Designing a nanobody against the flagellar protein FliT

The starting design is a 123-residue nanobody modelled against the helices of FliT, a flagellar protein from Pseudomonadota. All structures and binding effects described here are computed predictions, not measurements.

Target sequence: MEQWTQDEAIAFECARECITDLMGIQSGLLCEEENKPNPDQASIDKYKAELSRLVRERTALTVTNQTEIARVRSEYGAMVRAWRASHKAMVQ

Starting binder: QLQLVESGGGLVQAGGSLRLSCTASGFAIIMGWFRQGPGKEREFVASIISDGSLKNYADSVKGRFTISRDNAKNTLYLQMNSLKSEDTAVYYCAATNRLLVLLTKSPDGYDYWGKGTRVTVSS

Co-folded model of the target and the binder:
């Protein structure tokens, strides 16, 4: 019978949250492009493809793959933090 | 539209150093360097996220090249040390606001490109 530590379960949920946060950022960027006077369709298609990838990656993530969980937390967490820091002044 | 202007290319002896610069007309969360040698396809050199917390290098340049950026100046840098003849190429600055591109080494992910700066490494 497999048992998962509290730390492993927390890591799994944090990784899923990082992916969800990235999806929110990507959706915002897609919306910004769509609202431009002359939207770039190639960029729109790329944002949509990236959103689909994130949905699949979140769905495929399992608590058993702690190596992948760590990678997602590290890389996607850094991406979310960098994006938020760069847009901090615009929100305020 | 984001515009990118590279500078710092030139002729240098093998073993020497050069520092490339790329000035951007605005902010991009991911910036990178690519290069295209004679008769070759454009290849990944290095990439960096806006706060510098993640950097990537091609295996062929790891340990010799250092990517950095100065967000106050919207400028990307590539310090190239221990240059070899195979480093001869046109070097291109690239940028995107699509975060997932940081995970790739493909030019297909980058939306904005400079015109390039030539680097020639002589024997």
């Amino acid at each position: 019978m497999e048992q998962w530590t509290q730390d492993e379960a927390i890591a799994f949920e944090c990784a899923r949250e990082c992916i969800t946060d990235l999806m929110g950022i990507q959706s915002g960027l897609l919306c910004e492009e769509e609202n431009k006077p002359n939207p770039d369709q190639a960029s729109i298609d790329k944002y949509k493809a990236e959103l689909s990838r994130l949905v699949r990656e979140r769905t495929a993530l399992t608590v058993t793959n702690q190596t992948e969980i760590a990678r997602v937390r590290s890389e996607y967490g850094a991406m979310v933090r960098a994006w938020r820091a760069s847009h901090k002044a615009m929100v305020q | 539209q984001l515009q990118l202007v590279e500078s710092g290319g030139g002729l240098v002896q093998a073993g020497g150093s050069l520092r490339l610069s790329c000035t951007a007309s605005g902010f991009a969360i991911i910036m990178g360097w690519f290069r295209q040698g004679p008769g070759k396809e454009r290849e990944f050199v290095a990439s960096i996220i806006s706060d510098g917390s993640l950097k990537n290098y091609a295996d062929s340049v790891k340990g010799r090249f250092t990517i950095s950026r100065d967000n106050a100046k919207n400028t990307l840098y590539l310090q190239m040390n221990s240059l070899k003849s195979e480093d001869t190429a046109v070097y291109y600055c690239a940028a995107t606001n699509r975060l997932l591109v940081l995970l790739t080494k493909s030019p297909d992910g980058y939306d904005y490109w400079g015109k390039g700066t030539r680097v020639t490494v002589s024997s």

Numbering runs sequentially along each chain, with no antibody scheme. Binder Phe27, Ile29, Ile49, Asp51 and Leu54 lie along the target helix spanning Glu75 to Ser86. In the binder's long third loop, Leu99, Leu100, Leu102 and Leu103 cover a largely hydrophobic surface that includes target Leu22, Tyr76, Met79 and Trp83, while binder Arg98 forms a salt bridge with target Glu50. Each variant is built on the best design so far, called the template.

Where Leu102Tyr is made, predicted affinity climbs. The leucine rests against target Met79, whereas the tyrosine finds no steady partner, so the contacts don't explain the gain. Tyr102 joins the template.

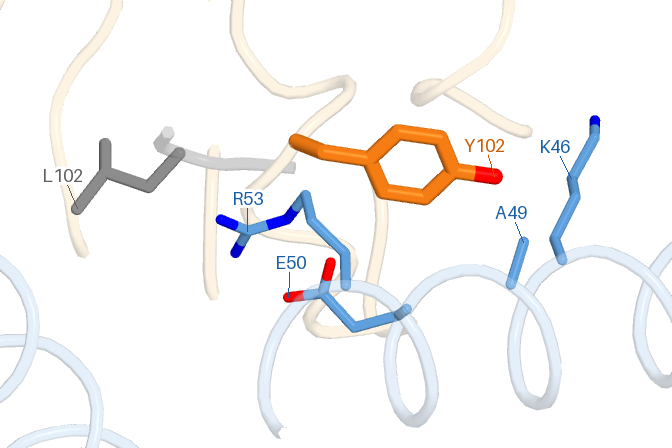
Leu102Tyr near target Lys46, Glu50 and Arg53, with the old side chain (gray) overlaid on the new pose, the new side chain in orange and target residues in blue. In every panel, a dashed line is a polar contact in that particular model; the text goes by what most predictions agree on, which may be fewer bonds.

Ile49Tyr modifies the binder next, and modelled affinity falls sharply. Isoleucine touches target Met79 and Ala82, but with tyrosine the binder cannot be placed reliably. The ring may be too bulky here, and Ile49 stays.

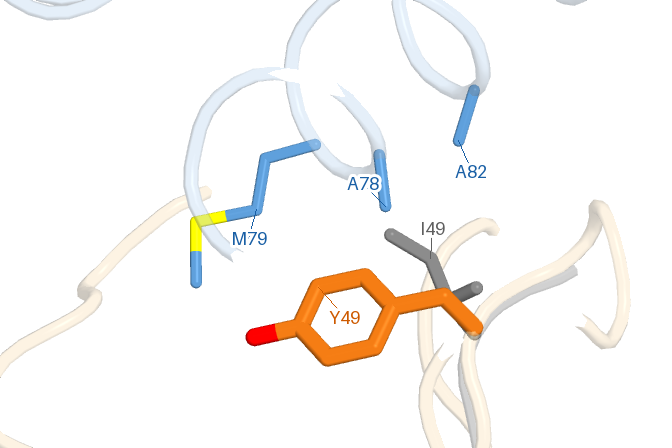
Ile49Tyr beside target Ala78, Met79 and Ala82.

With Ile49Val under evaluation, the prediction is a looser binder than the template. Valine, one carbon smaller, loses target Met79 and only grazes Ala82. Together with the tyrosine result, this suggests that isoleucine is about the size that fits.

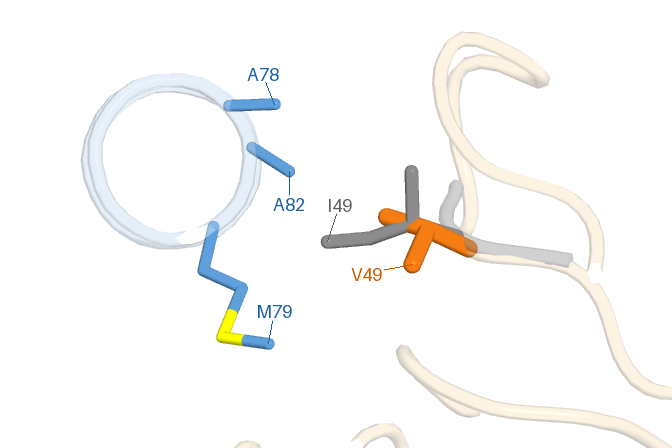
Ile49Val beside target Ala78, Met79 and Ala82.

Computed against the template, Ile29Phe is positive for binding. Phenylalanine keeps target Ala82 and Trp83 and also reaches Met79. Its broad ring probably covers this hydrophobic patch well enough to offset losses elsewhere, since binder Ile49 lets go of target Met79 and Ala82, and binder Leu99 of Met79. Phe29 is carried forward.

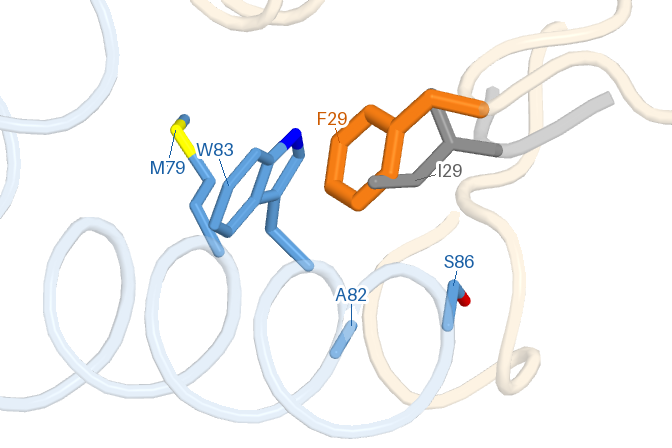
Ile29Phe with target Met79, Ala82, Trp83 and Ser86.

The binder bearing Leu100Trp underperforms the template in the prediction. Leucine contacts target Leu22, Glu50 and Leu54, while tryptophan lies against target Lys46, Tyr47 and Glu50. Trading leucine neighbours for a more polar surface may cost hydrophobic burial in this pose. The template is unchanged.

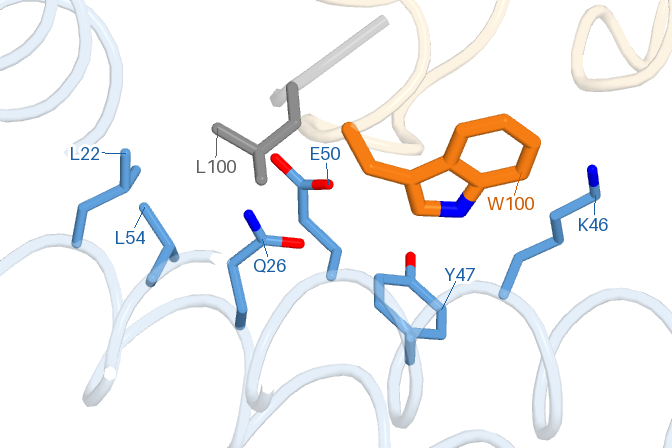
Leu100Trp among target Leu22, Lys46, Tyr47, Glu50 and Leu54.

Leu100Trp plus Pro107Asp is predicted to reduce affinity. Tryptophan makes the same exchange of neighbours, and position 107 has no lasting target contact either way. Binder Asp108 gains a salt bridge to target Lys46, and binder Arg98 swaps its bridge to target Glu50 for a hydrogen bond to Ser43. These new polar contacts apparently don't compensate, and the pair is dropped.

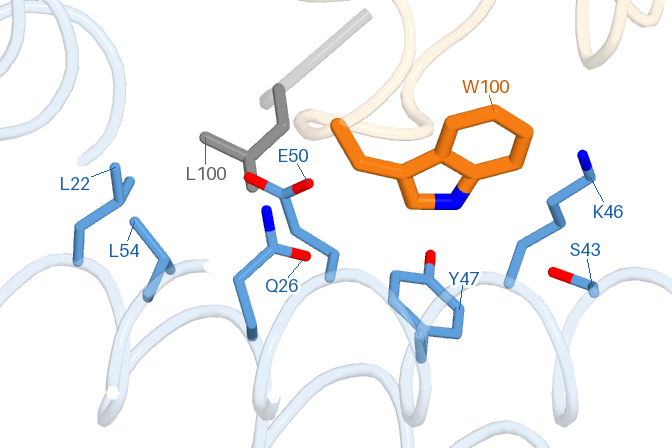
Leu100Trp in the variant with Pro107Asp, near target Ser43, Lys46, Tyr47 and Glu50.

Where Asp51Tyr is made, expected affinity drops steeply. Aspartate sits against target Ala82, whereas tyrosine moves along the helix to Ala85 and Ser86. Binder Leu54 also loses target Met79. Either the added bulk or the lost charge could be responsible, and Asp51 stays.

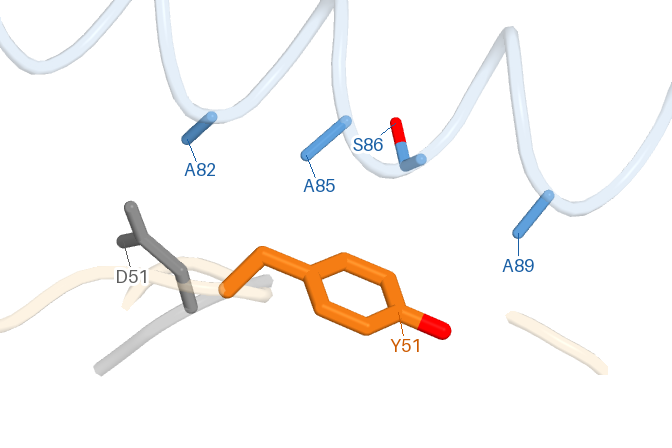
Asp51Tyr with target Ala82, Ala85, Ser86 and Ala89.

The binder is modified through Lys105Arg, and its predicted affinity holds about steady. Neither side chain engages the target consistently and both are positive, so little seems to change. The template keeps lysine.

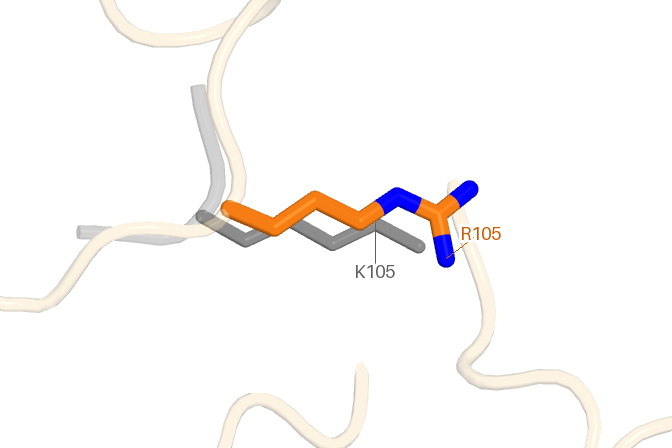
Lys105Arg, with no target residue near enough to draw.

Evaluating Leu100Asn gives a binder modelled as looser than the template. Asparagine gives up leucine's contacts with target Leu22, Glu50 and Leu54, and binder Arg98 loses its salt bridge. A short polar amide is probably a poor match for the target's leucines. The edit is discarded.

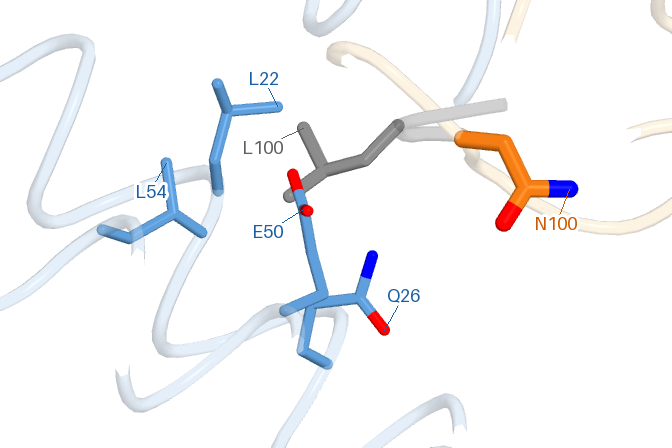
Leu100Asn with target Leu22, Gln26, Glu50 and Leu54.

Computed against the template, Lys55Ile is essentially flat for binding. Neither residue holds a contact with the target, which may be why removing the charge matters so little. Lys55 remains.

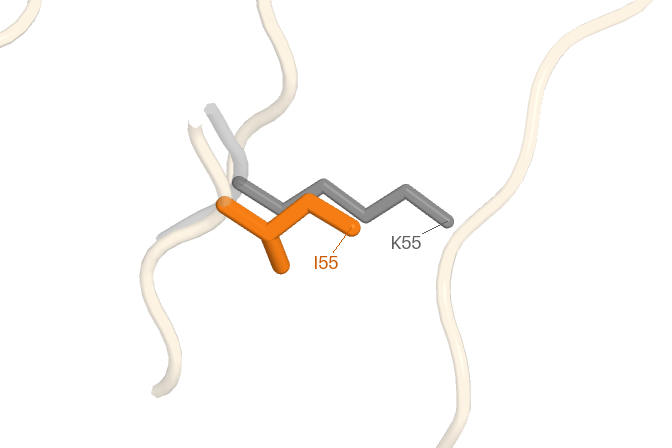
Lys55Ile, with no target residue in drawing range.

The binder bearing Phe29Ile and Arg98Gln is predicted to underperform the template badly. Position 29 loses target Met79. Glutamine only brushes target Tyr47, where arginine lies along Lys46 and Tyr47 and pairs with Glu50. Removing a positive charge from beside Lys46 apparently cannot offset these losses. The reversion undoes an earlier gain, but Arg98Gln is not tested alone on this template, so its share is uncertain. Neither edit is kept.

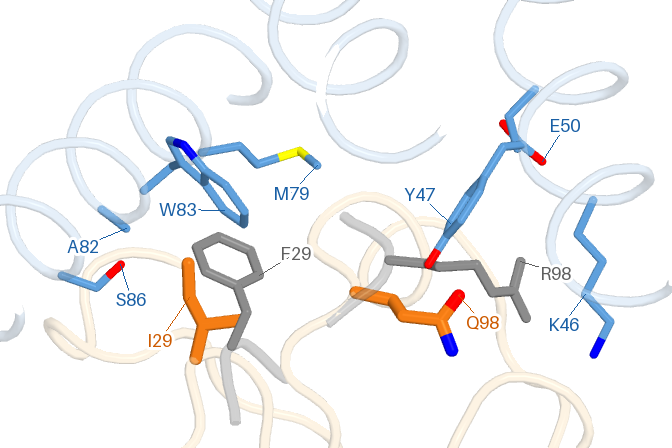
Phe29Ile and Arg98Gln with target Lys46, Tyr47, Glu50, Met79, Ala82 and Trp83.

Asp51Ile is predicted to reduce affinity greatly. Isoleucine retains target Ala82 and adds Ala85, while binder Leu54 again parts from target Met79. As with tyrosine, a greasier side chain doesn't help, suggesting that this loop prefers a small, polar or acidic residue here. Asp51 is retained.

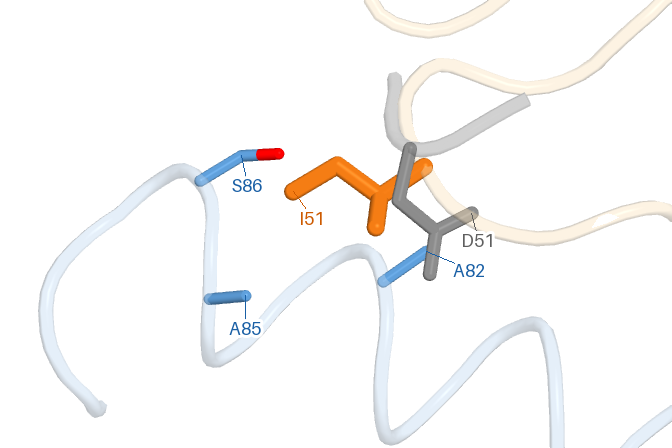
Asp51Ile beside target Ala82, Ala85 and Ser86.

Where Asp51Lys and Leu99Val are made together, computed affinity plunges. Lysine reverses the charge and touches target Ala85 as well as Ala82. Valine keeps target Trp83 and picks up Met79, but no longer reaches Leu22 or Ile25. Either edit could do the damage, and both are dropped.

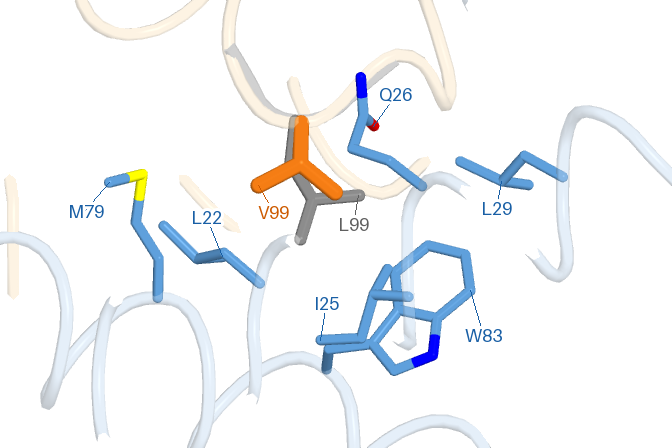
Leu99Val among target Leu22, Ile25, Met79 and Trp83.

The binder is modified through Ser53Ile, and predicted affinity falls a long way. Serine just skims target Ala78, and isoleucine has no stable contact. So small a loss doesn't explain the result, though a branched side chain might distort the turn it sits in. Ser53 stays.

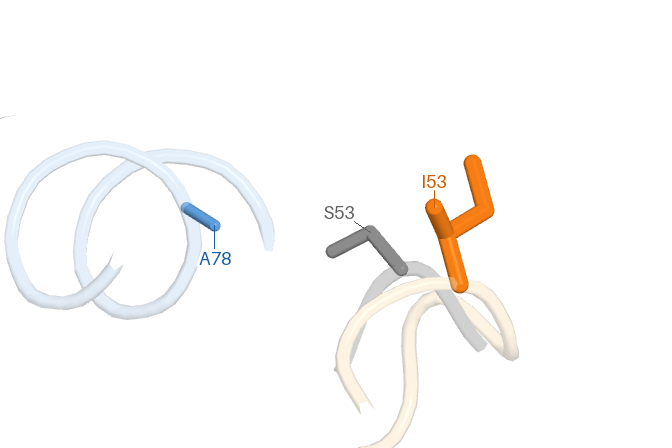
Ser53Ile near target Ala78.

Leu100Trp and Thr104Leu are evaluated together, and the prediction is a far tighter binder than the template. Tryptophan again leaves the target's leucines for Lys46 and Tyr47, keeping Glu50. Leu104 lightly touches target Met79, where threonine has no steady contact. The whole pose shifts: binder Ile49 gains target Ala78 and Ala82, while binder Leu54 leaves Ala78 and Met79. Binder Arg98 moves away from the like charge of target Lys46 and hydrogen bonds to Ser43.

Since Leu100Trp alone does worse on this same template, Thr104Leu makes the difference when tryptophan is present. Its own contact is slight, so it probably acts by reseating the loop. Both edits enter the template.

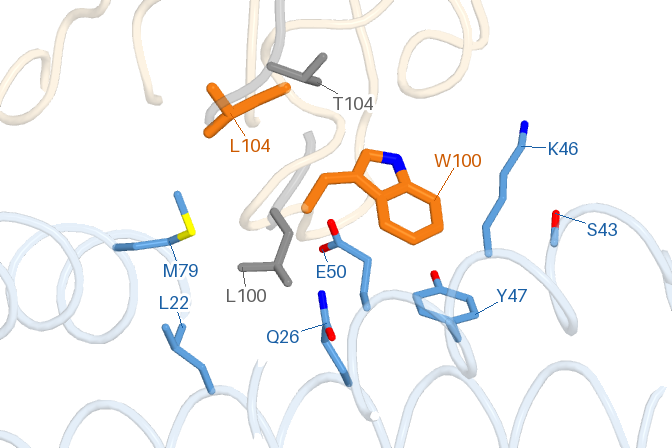
Leu100Trp and Thr104Leu with target Ser43, Lys46, Tyr47, Glu50 and Met79.

Computed against this new template, Trp100Leu is negative for binding. Leucine keeps target Lys46 and Tyr47 but loses Glu50. Binder Val101 loses target Leu22 and Leu54, binder Leu99 loses Gln26, and binder Arg98 returns close to Lys46. With Leu104 present, then, tryptophan is favored, perhaps because it positions the loop so that Val101 covers the target leucines. Trp100 stays.

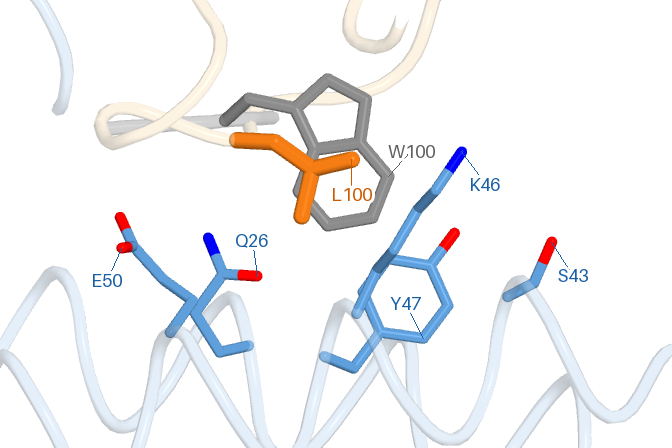
Trp100Leu with target Gln26, Ser43, Lys46, Tyr47 and Glu50.

The best design overall carries Ile29Phe, Leu100Trp, Leu102Tyr and Thr104Leu. Its interface is modelled confidently, and it is predicted to bind far better than the start.

Final binder: QLQLVESGGGLVQAGGSLRLSCTASGFAFIMGWFRQGPGKEREFVASIISDGSLKNYADSVKGRFTISRDNAKNTLYLQMNSLKSEDTAVYYCAATNRLWVYLLKSPDGYDYWGKGTRVTVSS

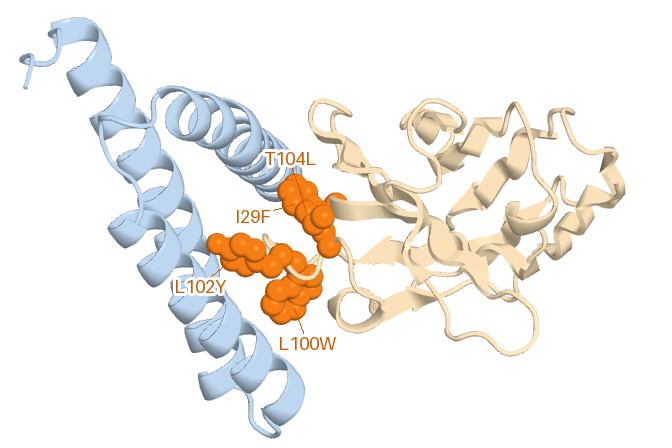
The whole final complex, with the target in pale blue, the binder in pale orange and the changed side chains as orange spheres.

For FliT, the predictions favor well-fitted hydrophobic cover over target Met79, Ala82 and Trp83. That means an aromatic ring at binder position 29, isoleucine at 49, and probably leucine at 99, which also reaches target Leu22 and Ile25. Against target Lys46, Tyr47 and Glu50 they favor binder Trp100, but among these variants only alongside Leu104. In that arrangement, binder residues 101 to 103 make backbone hydrogen bonds with target Glu50, Tyr102 lies against target Arg53 and Leu54 and hydrogen bonds to Glu57, and Arg98 hydrogen bonds to target Ser43.

The predictions argue against resizing binder Ile49, putting bulkier residues in place of Asp51 or Ser53, or placing a small polar residue at 100. The edits at binder positions 55 and 105, away from the target, make little predicted difference.